A tryptophan in a helix near the C-terminus marked the binding site on the target, an EAL domain-containing protein from Vibrio. Against it lay a 64-residue minibinder with three strands and a helix. Every structure and effect on binding described here came from computation, not experiment.

Target sequence: AIGQQILLQACRDTYQAIQSNQWPSDFQLHVNISVNQLSCPDFVDTVTNVLDITKLPASNLTLEITESRIIDSAPTTLENMTKLRDMGIGIAIDDFGTGYSSLGYLHSLPFTCLKIDRTFINQLTKENLDSSVVAAVINITAGLKTNVVAEGVEDSTQAQLLRSLGCHQVQGFYYSRPIPLDEWPTHLVNMK

Starting binder: MRRFLRARVRIRLSELSRLFREAPEFSAEVFPGATPSFYLDLDDDDEDGEIDVDIEFPKRVDAQ

Modelled complex:
């Protein structure tokens, strides 16, 4: 119930922001979902109705799912992921590499983007670059023609190493604890 | 070395459109040339109807 309200409002606001030129037309709204939500038989219809109501193109929405939860999920989870991807919705696998997952397993998952966990990024050096798990993952996603994002990147040195491997998308570390909206402008200035 | 940072902002759902309107102005002022990315969690349910929105502020990589 509350999750449907969040999705509806976010998609509505995203579409309005794109239409008003506040965001570029290829702006990506990222929404984390649980396996419980994804495995619901009605989930695909729910998302479809939200996109229809809000007019947000499917190509502007990415749904993010934790990798370890997918392995133990119901058969409908993979079916729903496939349907959503086939609609043009981005499917991102989050926290990849934090379990004992096999790289061969990636071929069976209907994703469009893979996010490499910060623990692998923190271990990355010039000396281990080409033999790293990170390099292997990036090569596999390139072969599958899917996107890859590195998490927990702290500085430009890490970003340059990742770019040299073919990973051009990164996410950083959290600045602070959750910030109330009214305090937000002050914190942005202090982040410089 | 500059850090790549994310921020988490706690809002009421009714404030989401305000956040979306205000974030580009803040981003242009603080991080010129950057478009922030927004991340929400559909399981983000609390007793006050507040949600957390994660905002990623990409830093401009030096030209060339």
């Amino acid at each position: 119930a509350i999750g449907q309200q969040i999705l509806l409002q976010a998609c509505r606001d995203t579409y309005q922001a794109i239409q008003s030129n506040q965001w570029p037309s290829d702006f990506q709204l990222h929404v984390n979902i649980s396996v419980n939500q994804l495995s619901c038989p009605d989930f695909v219809d729910t998302v479809t109705n939200v996109l229809d109501i809000t007019k947000l193109p499917a190509s502007n929405l990415t749904l993010e799912i934790t990798e370890s939860r997918i392995i133990d999920s119901a058969p409908t989870t993979l079916e729903n992921m496939t349907k959503l991807r086939d609609m043009g919705i981005g499917i991102a696998i989050d926290d990849f590499g934090t379990g004992y997952s096999s790289l061969g397993y990636l071929h069976s998952l209907p994703f469009t983007c893979l996010k490499i966990d910060r623990t692998f990024i923190n271990q990355l050096t010039k000396e281990n670059l080409d033999s790293s798990v990170v390099a292997a993952v990036i090569n596999i996603t390139a072969g599958l023609k899917t996107n890859v994002v590195a998490e927990g990147v702290e500085d430009s040195t890490q970003a340059q190493l990742l770019r040299s491997l073919g990973c051009h998308q990164v996410q950083g570390f959290y600045y602070s604890r959750p910030i109330p909206l009214d305090e937000w402008p002050t914190h942005l200035v202090n982040m410089k | 070395m500059r850090r790549f940072l994310r921020a988490r902002v706690r809002i009421r759902l009714s404030e989401l459109s305000r956040l979306f309107r205000e974030a580009p102005e803040f981003s242009a002022e603080v991080f010129p040339g950057a478009t922030p990315s927004f991340y929400l969690d559909l399981d983000d349910d609390d007793e006050d109807g507040e949600i957390d929105v994660d905002i990623e502020f990409p830093k401009r990589v030096d030209a060339q």

Each round edited the parent, meaning the best design so far.

Round 1 made R6→Q/V30→T/D44→F, and predicted affinity was lower. In the parent, first-strand R6 paired with the backbone of target F173 and Y175, helical V30 lay against target K192, and loop residue D44 grazed target I6. The variant could not be placed reliably, leaving the cause open.

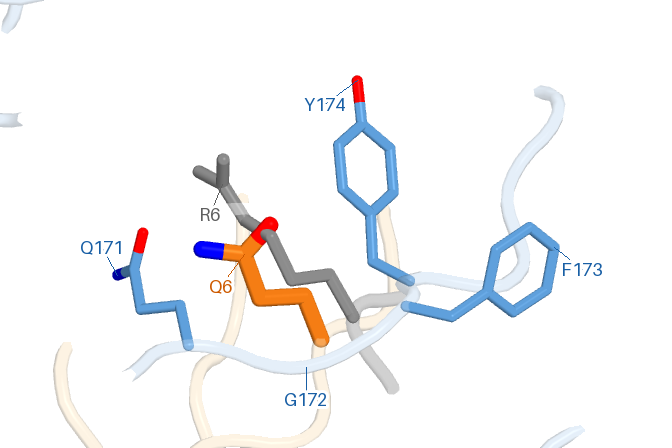
R6→Q beside target Q171, G172, F173 and Y174, with the old side chain gray, the new one orange and target residues blue. Only one of the repeated predictions is pictured each time, with dashes for its possible hydrogen bonds; the text goes by what most predictions agree on, which may be fewer bonds.

Round 2 tried V30→P alone, and computed binding went down. No dependable pose emerged. Proline lacks the backbone hydrogen a helix needs, so it may have distorted the binder where valine had met target K192.

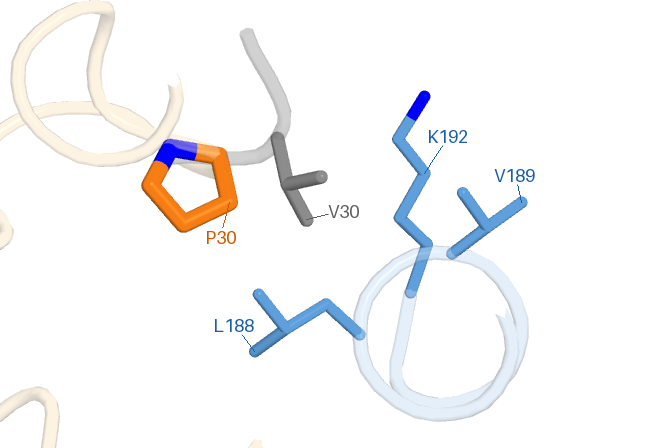
V30→P overlaid on the parent's pose, near target L188, V189 and K192.

In round 3, L5→Y/R21→H/F38→W was predicted to be severely damaging. Binder L5 had touched target M191, R21 had skimmed target Q22, and second-strand F38 had nestled against target W23 and F27. Larger rings may have crowded the strands, but there was no trustworthy pose to check.

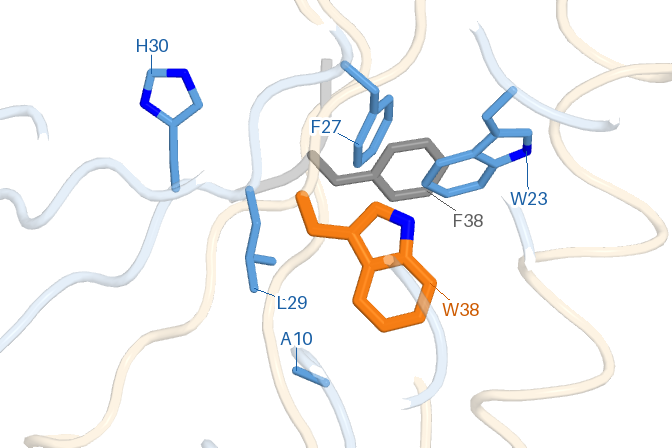
F38→W among target A10, W23, F27, L29 and H30.

With E15→Y in round 4, predicted affinity was much lower. The glutamate had rested on target L181 from the binder's helix. Tyrosine might seem a good partner for leucine, yet the complex became uncertain, and that contact did not explain why.

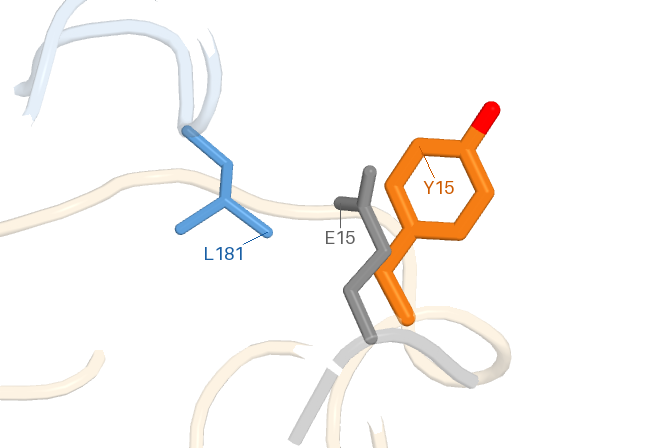
E15→Y next to target L181.

Round 5 combined F20→L/P36→A/E56→R, and computed binding dropped sharply. The binder's helical F20 had covered target D13 and T14, loop residue P36 had met target W23, and third-strand E56 had hydrogen-bonded to the backbone of target G172. Without a reliable pose, the charge reversal and the smaller side chains all remained suspects.

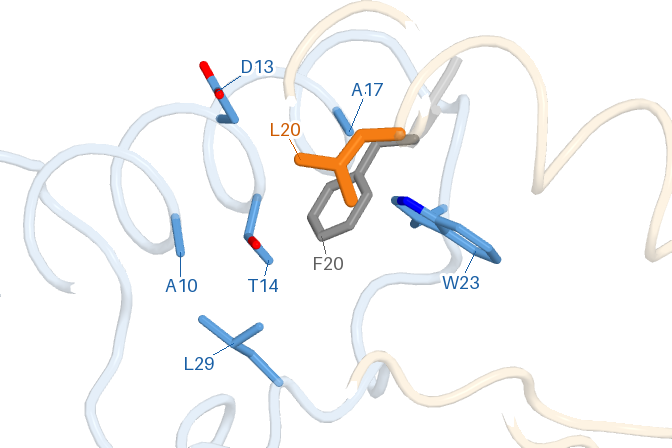
F20→L near target D13, T14, A17 and W23.

Round 6 introduced L42→Q, and predicted binding was improved, making this the parent. The loop leucine had sat among target G3, I6, L7, V31 and I33, with a backbone bond to target N32. Glutamine bonded through its backbone to target A1 instead, while binder L5, A7 and L40 gained contacts with target F173, M191 and I2, respectively. Giving up a hydrophobic cluster usually costs something, so the benefit may have come from how the rest of the binder settled.

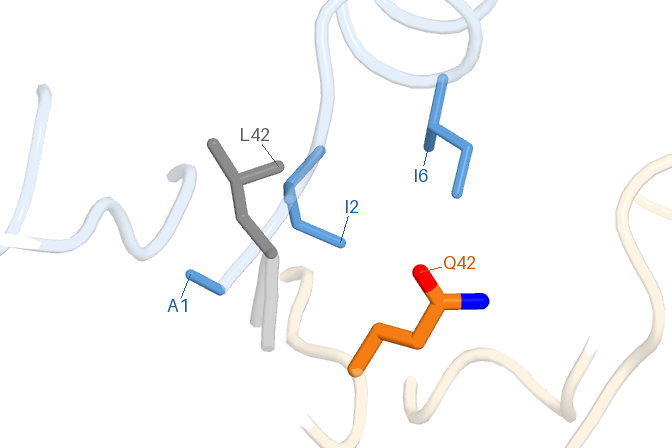
L42→Q near target A1, I2 and I6, with the old binder overlaid on the new pose.

In round 7, T35→K/D41→W/D44→I was expected to reduce affinity greatly. Binder T35 had leaned on target P24 and F27, D41 had hydrogen-bonded to target A1 and N32, and D44 had made little contact. Tryptophan probably could not replace the aspartate's polar bonds, although the variant's placement was uncertain and no edit was isolated.

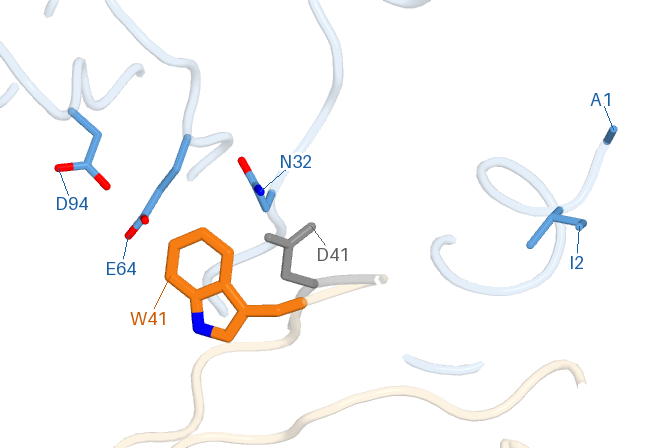
D41→W beside target A1, I2, N32, E64 and D94.

Round 8 brought F4→S/R8→P/P36→G; computed binding went up, and all three edits were kept. Binder F4 had lain on target V153, D155, A159 and V170 while pairing with target F173. Serine paired with the backbone of target V170 and G172, suggesting a shifted strand register, and binder M1 reached target R163, H168 and V170. P8 lost arginine's hydrogen bond to target Y174 but lay against target Y175 and P178, while G36 only brushed the surface. The new pairing plausibly helped, but no single edit could take credit.

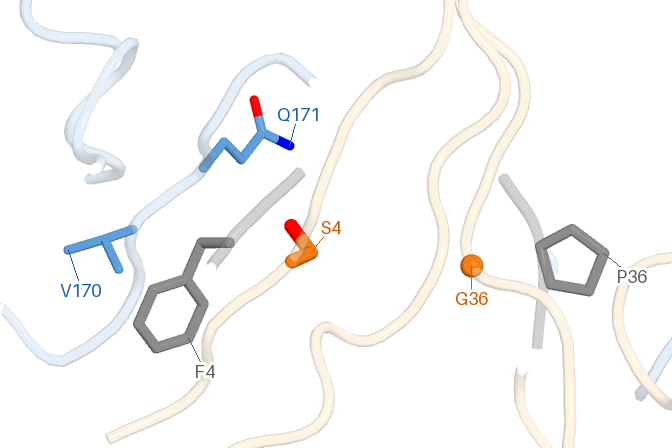
F4→S/P36→G with target V170 and Q171, the old binder overlaid on the new pose.

After F38→L in round 9, predicted affinity was lower. Leucine kept the same neighbors, target W23 and F27, and the backbone bonds to target Q28 and H30. The contacts alone gave no explanation, though a flat ring may have fitted those aromatics more fully.

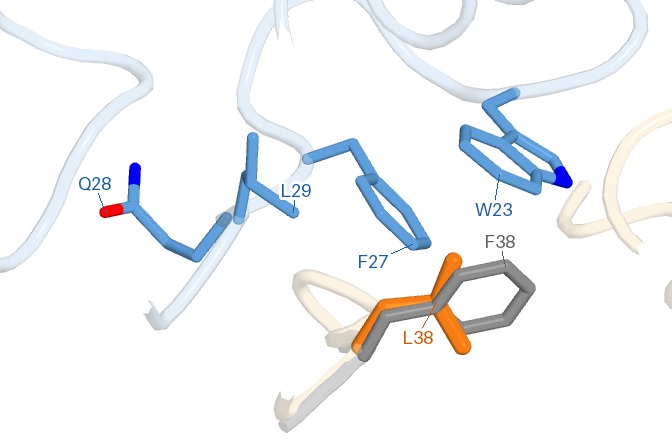
F38→L against target W23, F27, Q28 and L29.

Round 10 tested S17→P/F38→L, and predicted binding was reduced. Proline in the binder's helix removed serine's hydrogen bonds to target D13, and L38 now touched target L29 in place of W23. New backbone bonds from the helix to target Q22 apparently did not compensate.

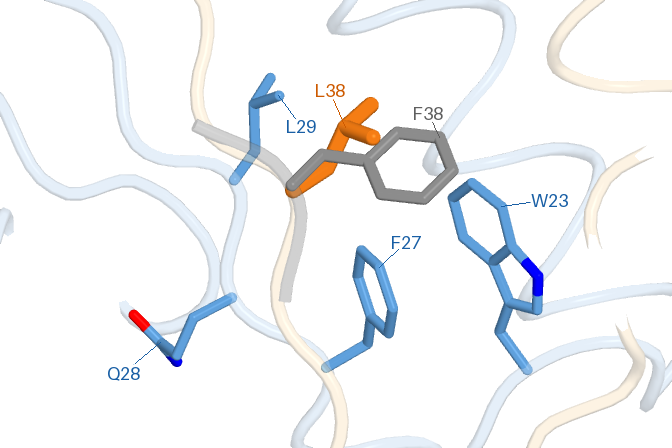
F38→L in the double edit, with target W23, F27, Q28 and L29.

For L13→A/F20→E in round 11, computed binding fell steeply. Binder L13 had lain along target Q5, I6 and Q9, and F20 against target D13, T14 and W23. No convincing pose remained. The edits likely weakened the helix's hydrophobic face while putting a negative charge near target D13.

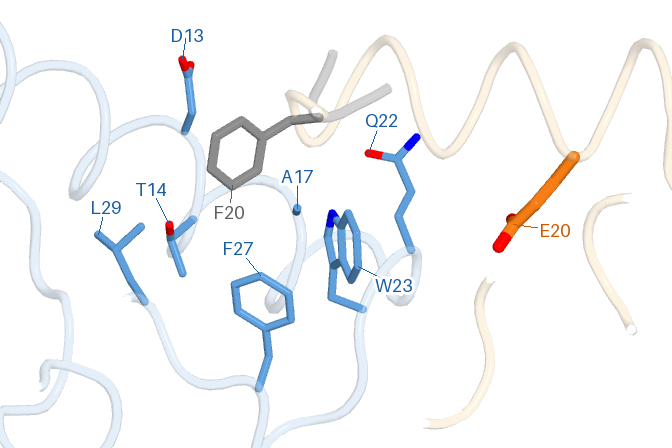
F20→E overlaid on the parent's pose, near target D13, T14, W23 and F27.

Round 12 made R6→E, which was predicted to be highly damaging. In this parent, the arginine formed a salt bridge with target E151 and a hydrogen bond to target Q171, despite the nearby positive charge of target K115. Glutamate would presumably be repelled by target E151, though its position could not be modelled reliably.

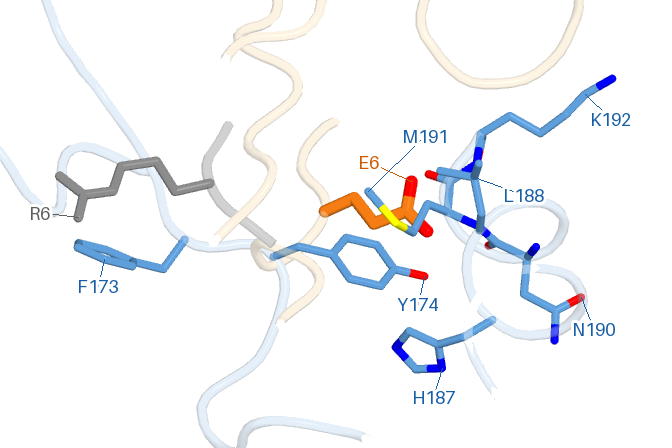
R6→E overlaid on the parent's pose, with target F173, Y174, L188 and M191.

In round 13, Y39→H/L40→I/K59→D gave far lower predicted affinity. On the binder's second strand, histidine traded tyrosine's hydrogen bond to target Q171 for one to target E64, and isoleucine kept target L29 but lost target I2. Binder K59 had only grazed target E154, and aspartate found no steady partner. The strand edits seemed the likelier cause, but neither was tested alone.

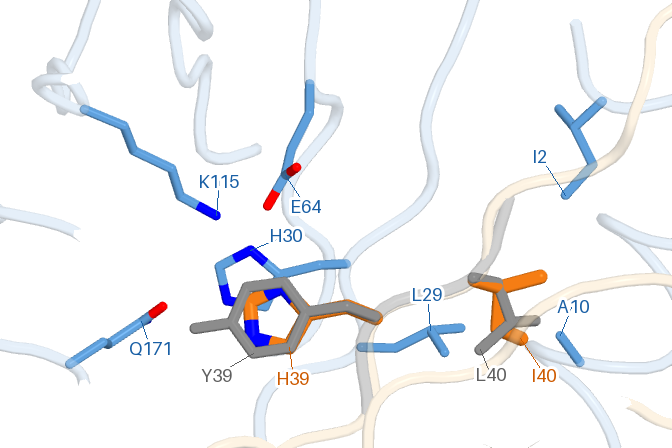
Y39→H/L40→I among target I2, L29, H30, E64 and Q171.

Round 14 paired F20→L/P24→A, and predicted binding was greatly improved, giving a new parent. L20 stayed on target D13 but exchanged packing against target T14 and W23 for target F27. A24 kept proline's neighbors, target Q22 and W23, and binder L19 gained target W184. Alanine may have relaxed the helix, or leucine may have fitted better. F20→L had also appeared in round 5, a reminder that a combined result does not judge each edit.

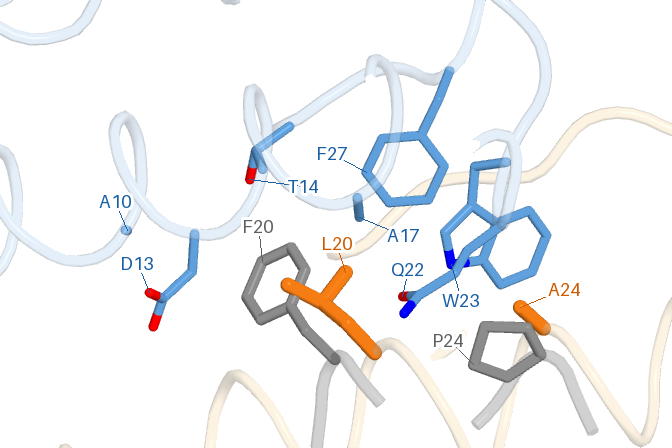
F20→L/P24→A beside target D13, T14, Q22, W23 and F27.

With R6→S in round 15, computed binding went down. Serine merely touched target Y174, losing the salt bridge to target E151, the hydrogen bond to target Q171 and the pairing with target G172 and Y174. Together with the glutamine and glutamate variants, this suggested that arginine's reach and charge mattered.

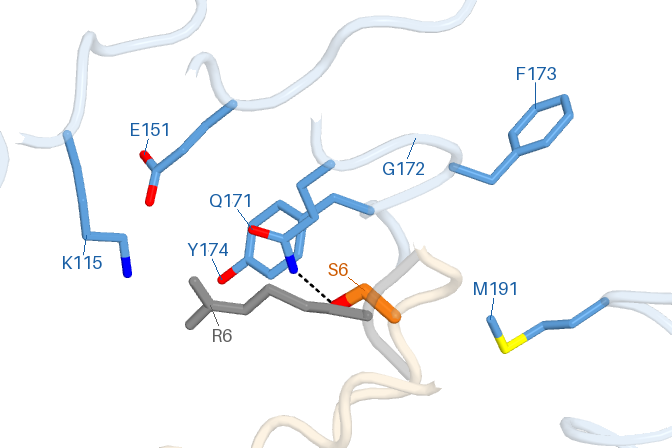
R6→S near target K115, E151, Q171, G172 and Y174.

Round 16 made G36→P/Q42→L/E56→A, and predicted affinity was much lower. Binder L42 returned to its hydrophobic cluster, but P36 lost glycine's backbone bond to target Q28, and A56 lost glutamate's hydrogen bond to target Q171. The binder shifted, and its M1 left target R163, H168 and V170. Refilling one pocket apparently did not repay those losses.

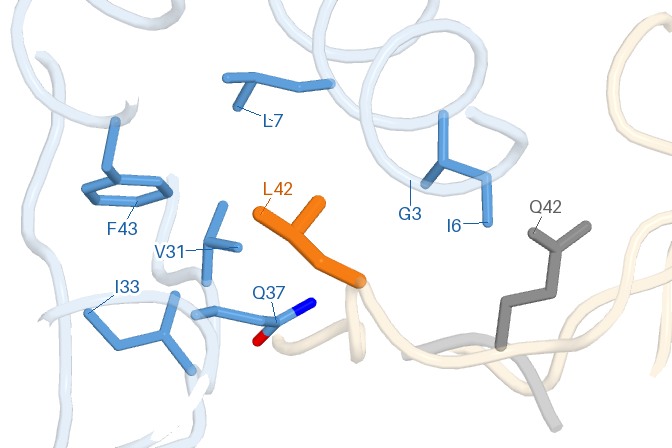
Q42→L among target G3, I6, L7, V31 and I33, with the old binder overlaid on the new pose.

In round 17, M1→Q/R6→S/L40→F was expected to reduce affinity substantially. Binder Q1 added hydrogen bonds to the backbone of target A159 and C167, and F40 added contacts with target A10 and V31. Binder S6 retained its backbone pairing but lacked the salt bridge. That loss probably contributed, although the contacts did not account for the size of the drop.

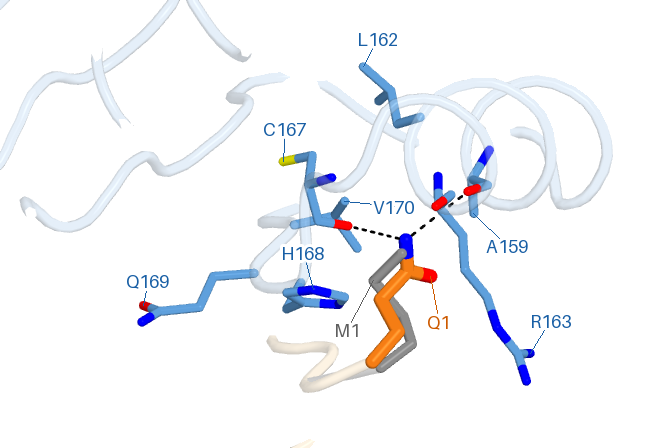
M1→Q beside target A159, R163, C167, H168 and V170.

Round 18 tried L5→F/E29→H/D54→M, and predicted binding was reduced. Binder L5 had rested on target G172, F173 and Y174, whereas phenylalanine met target M191, and the flanking binder residues lost backbone bonds. Histidine gave up a salt bridge to target K192, while binder position 54 made little contact either way. Looser strand pairing or the lost charge could have been responsible.

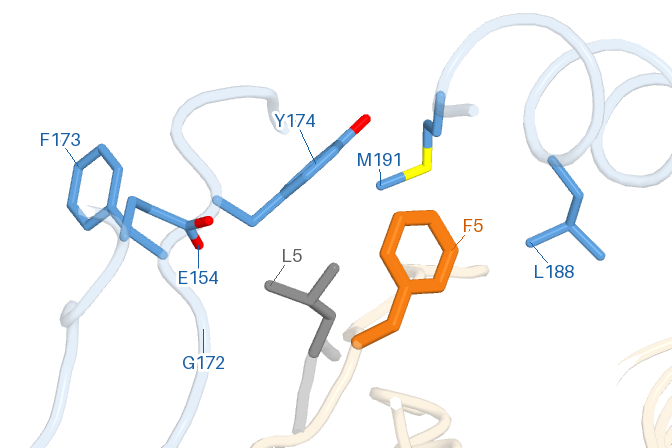
L5→F near target G172, F173, Y174 and M191.

The best design came from round 14. It carried F4→S/R8→P/F20→L/P24→A/P36→G/L42→Q, had a confidently modelled interface, and showed far higher predicted affinity than the start.

Final binder: MRRSLRAPVRIRLSELSRLLREAAEFSAEVFPGATGSFYLDQDDDDEDGEIDVDIEFPKRVDAQ

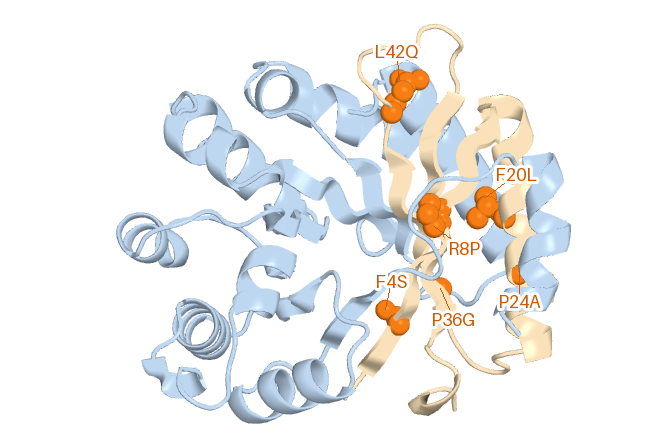
The final complex, with the target pale blue, the binder pale orange and side chains that differ from the start as orange spheres.

Overall, the predictions favored a binder that paired its backbone along two stretches of the target: the first strand along target H168 to L181, and the second along target Q28 to N32. On those strands they preferred arginine at binder position 6, reaching target E151 and Q171, and phenylalanine over leucine at 38, beside target F27. Binder L5, Y39, L40, D41 and E56 also looked worth keeping, though that evidence came from combined edits. Target W184, the C-terminal tryptophan, was covered by the binder's hydrophobic V9, L19, I55 and F57.

In the binder's helix, the predictions favored nonpolar side chains at 13 and 20, with L20 and A24 taken together, and glutamate over tyrosine at 15. Elsewhere in the binder they favored polar glutamine at 42 and the combination of S4, P8 and G36. They disfavored replacing R6, putting proline into the helix, and the variants that introduced bulky aromatic rings, even where a ring added contacts.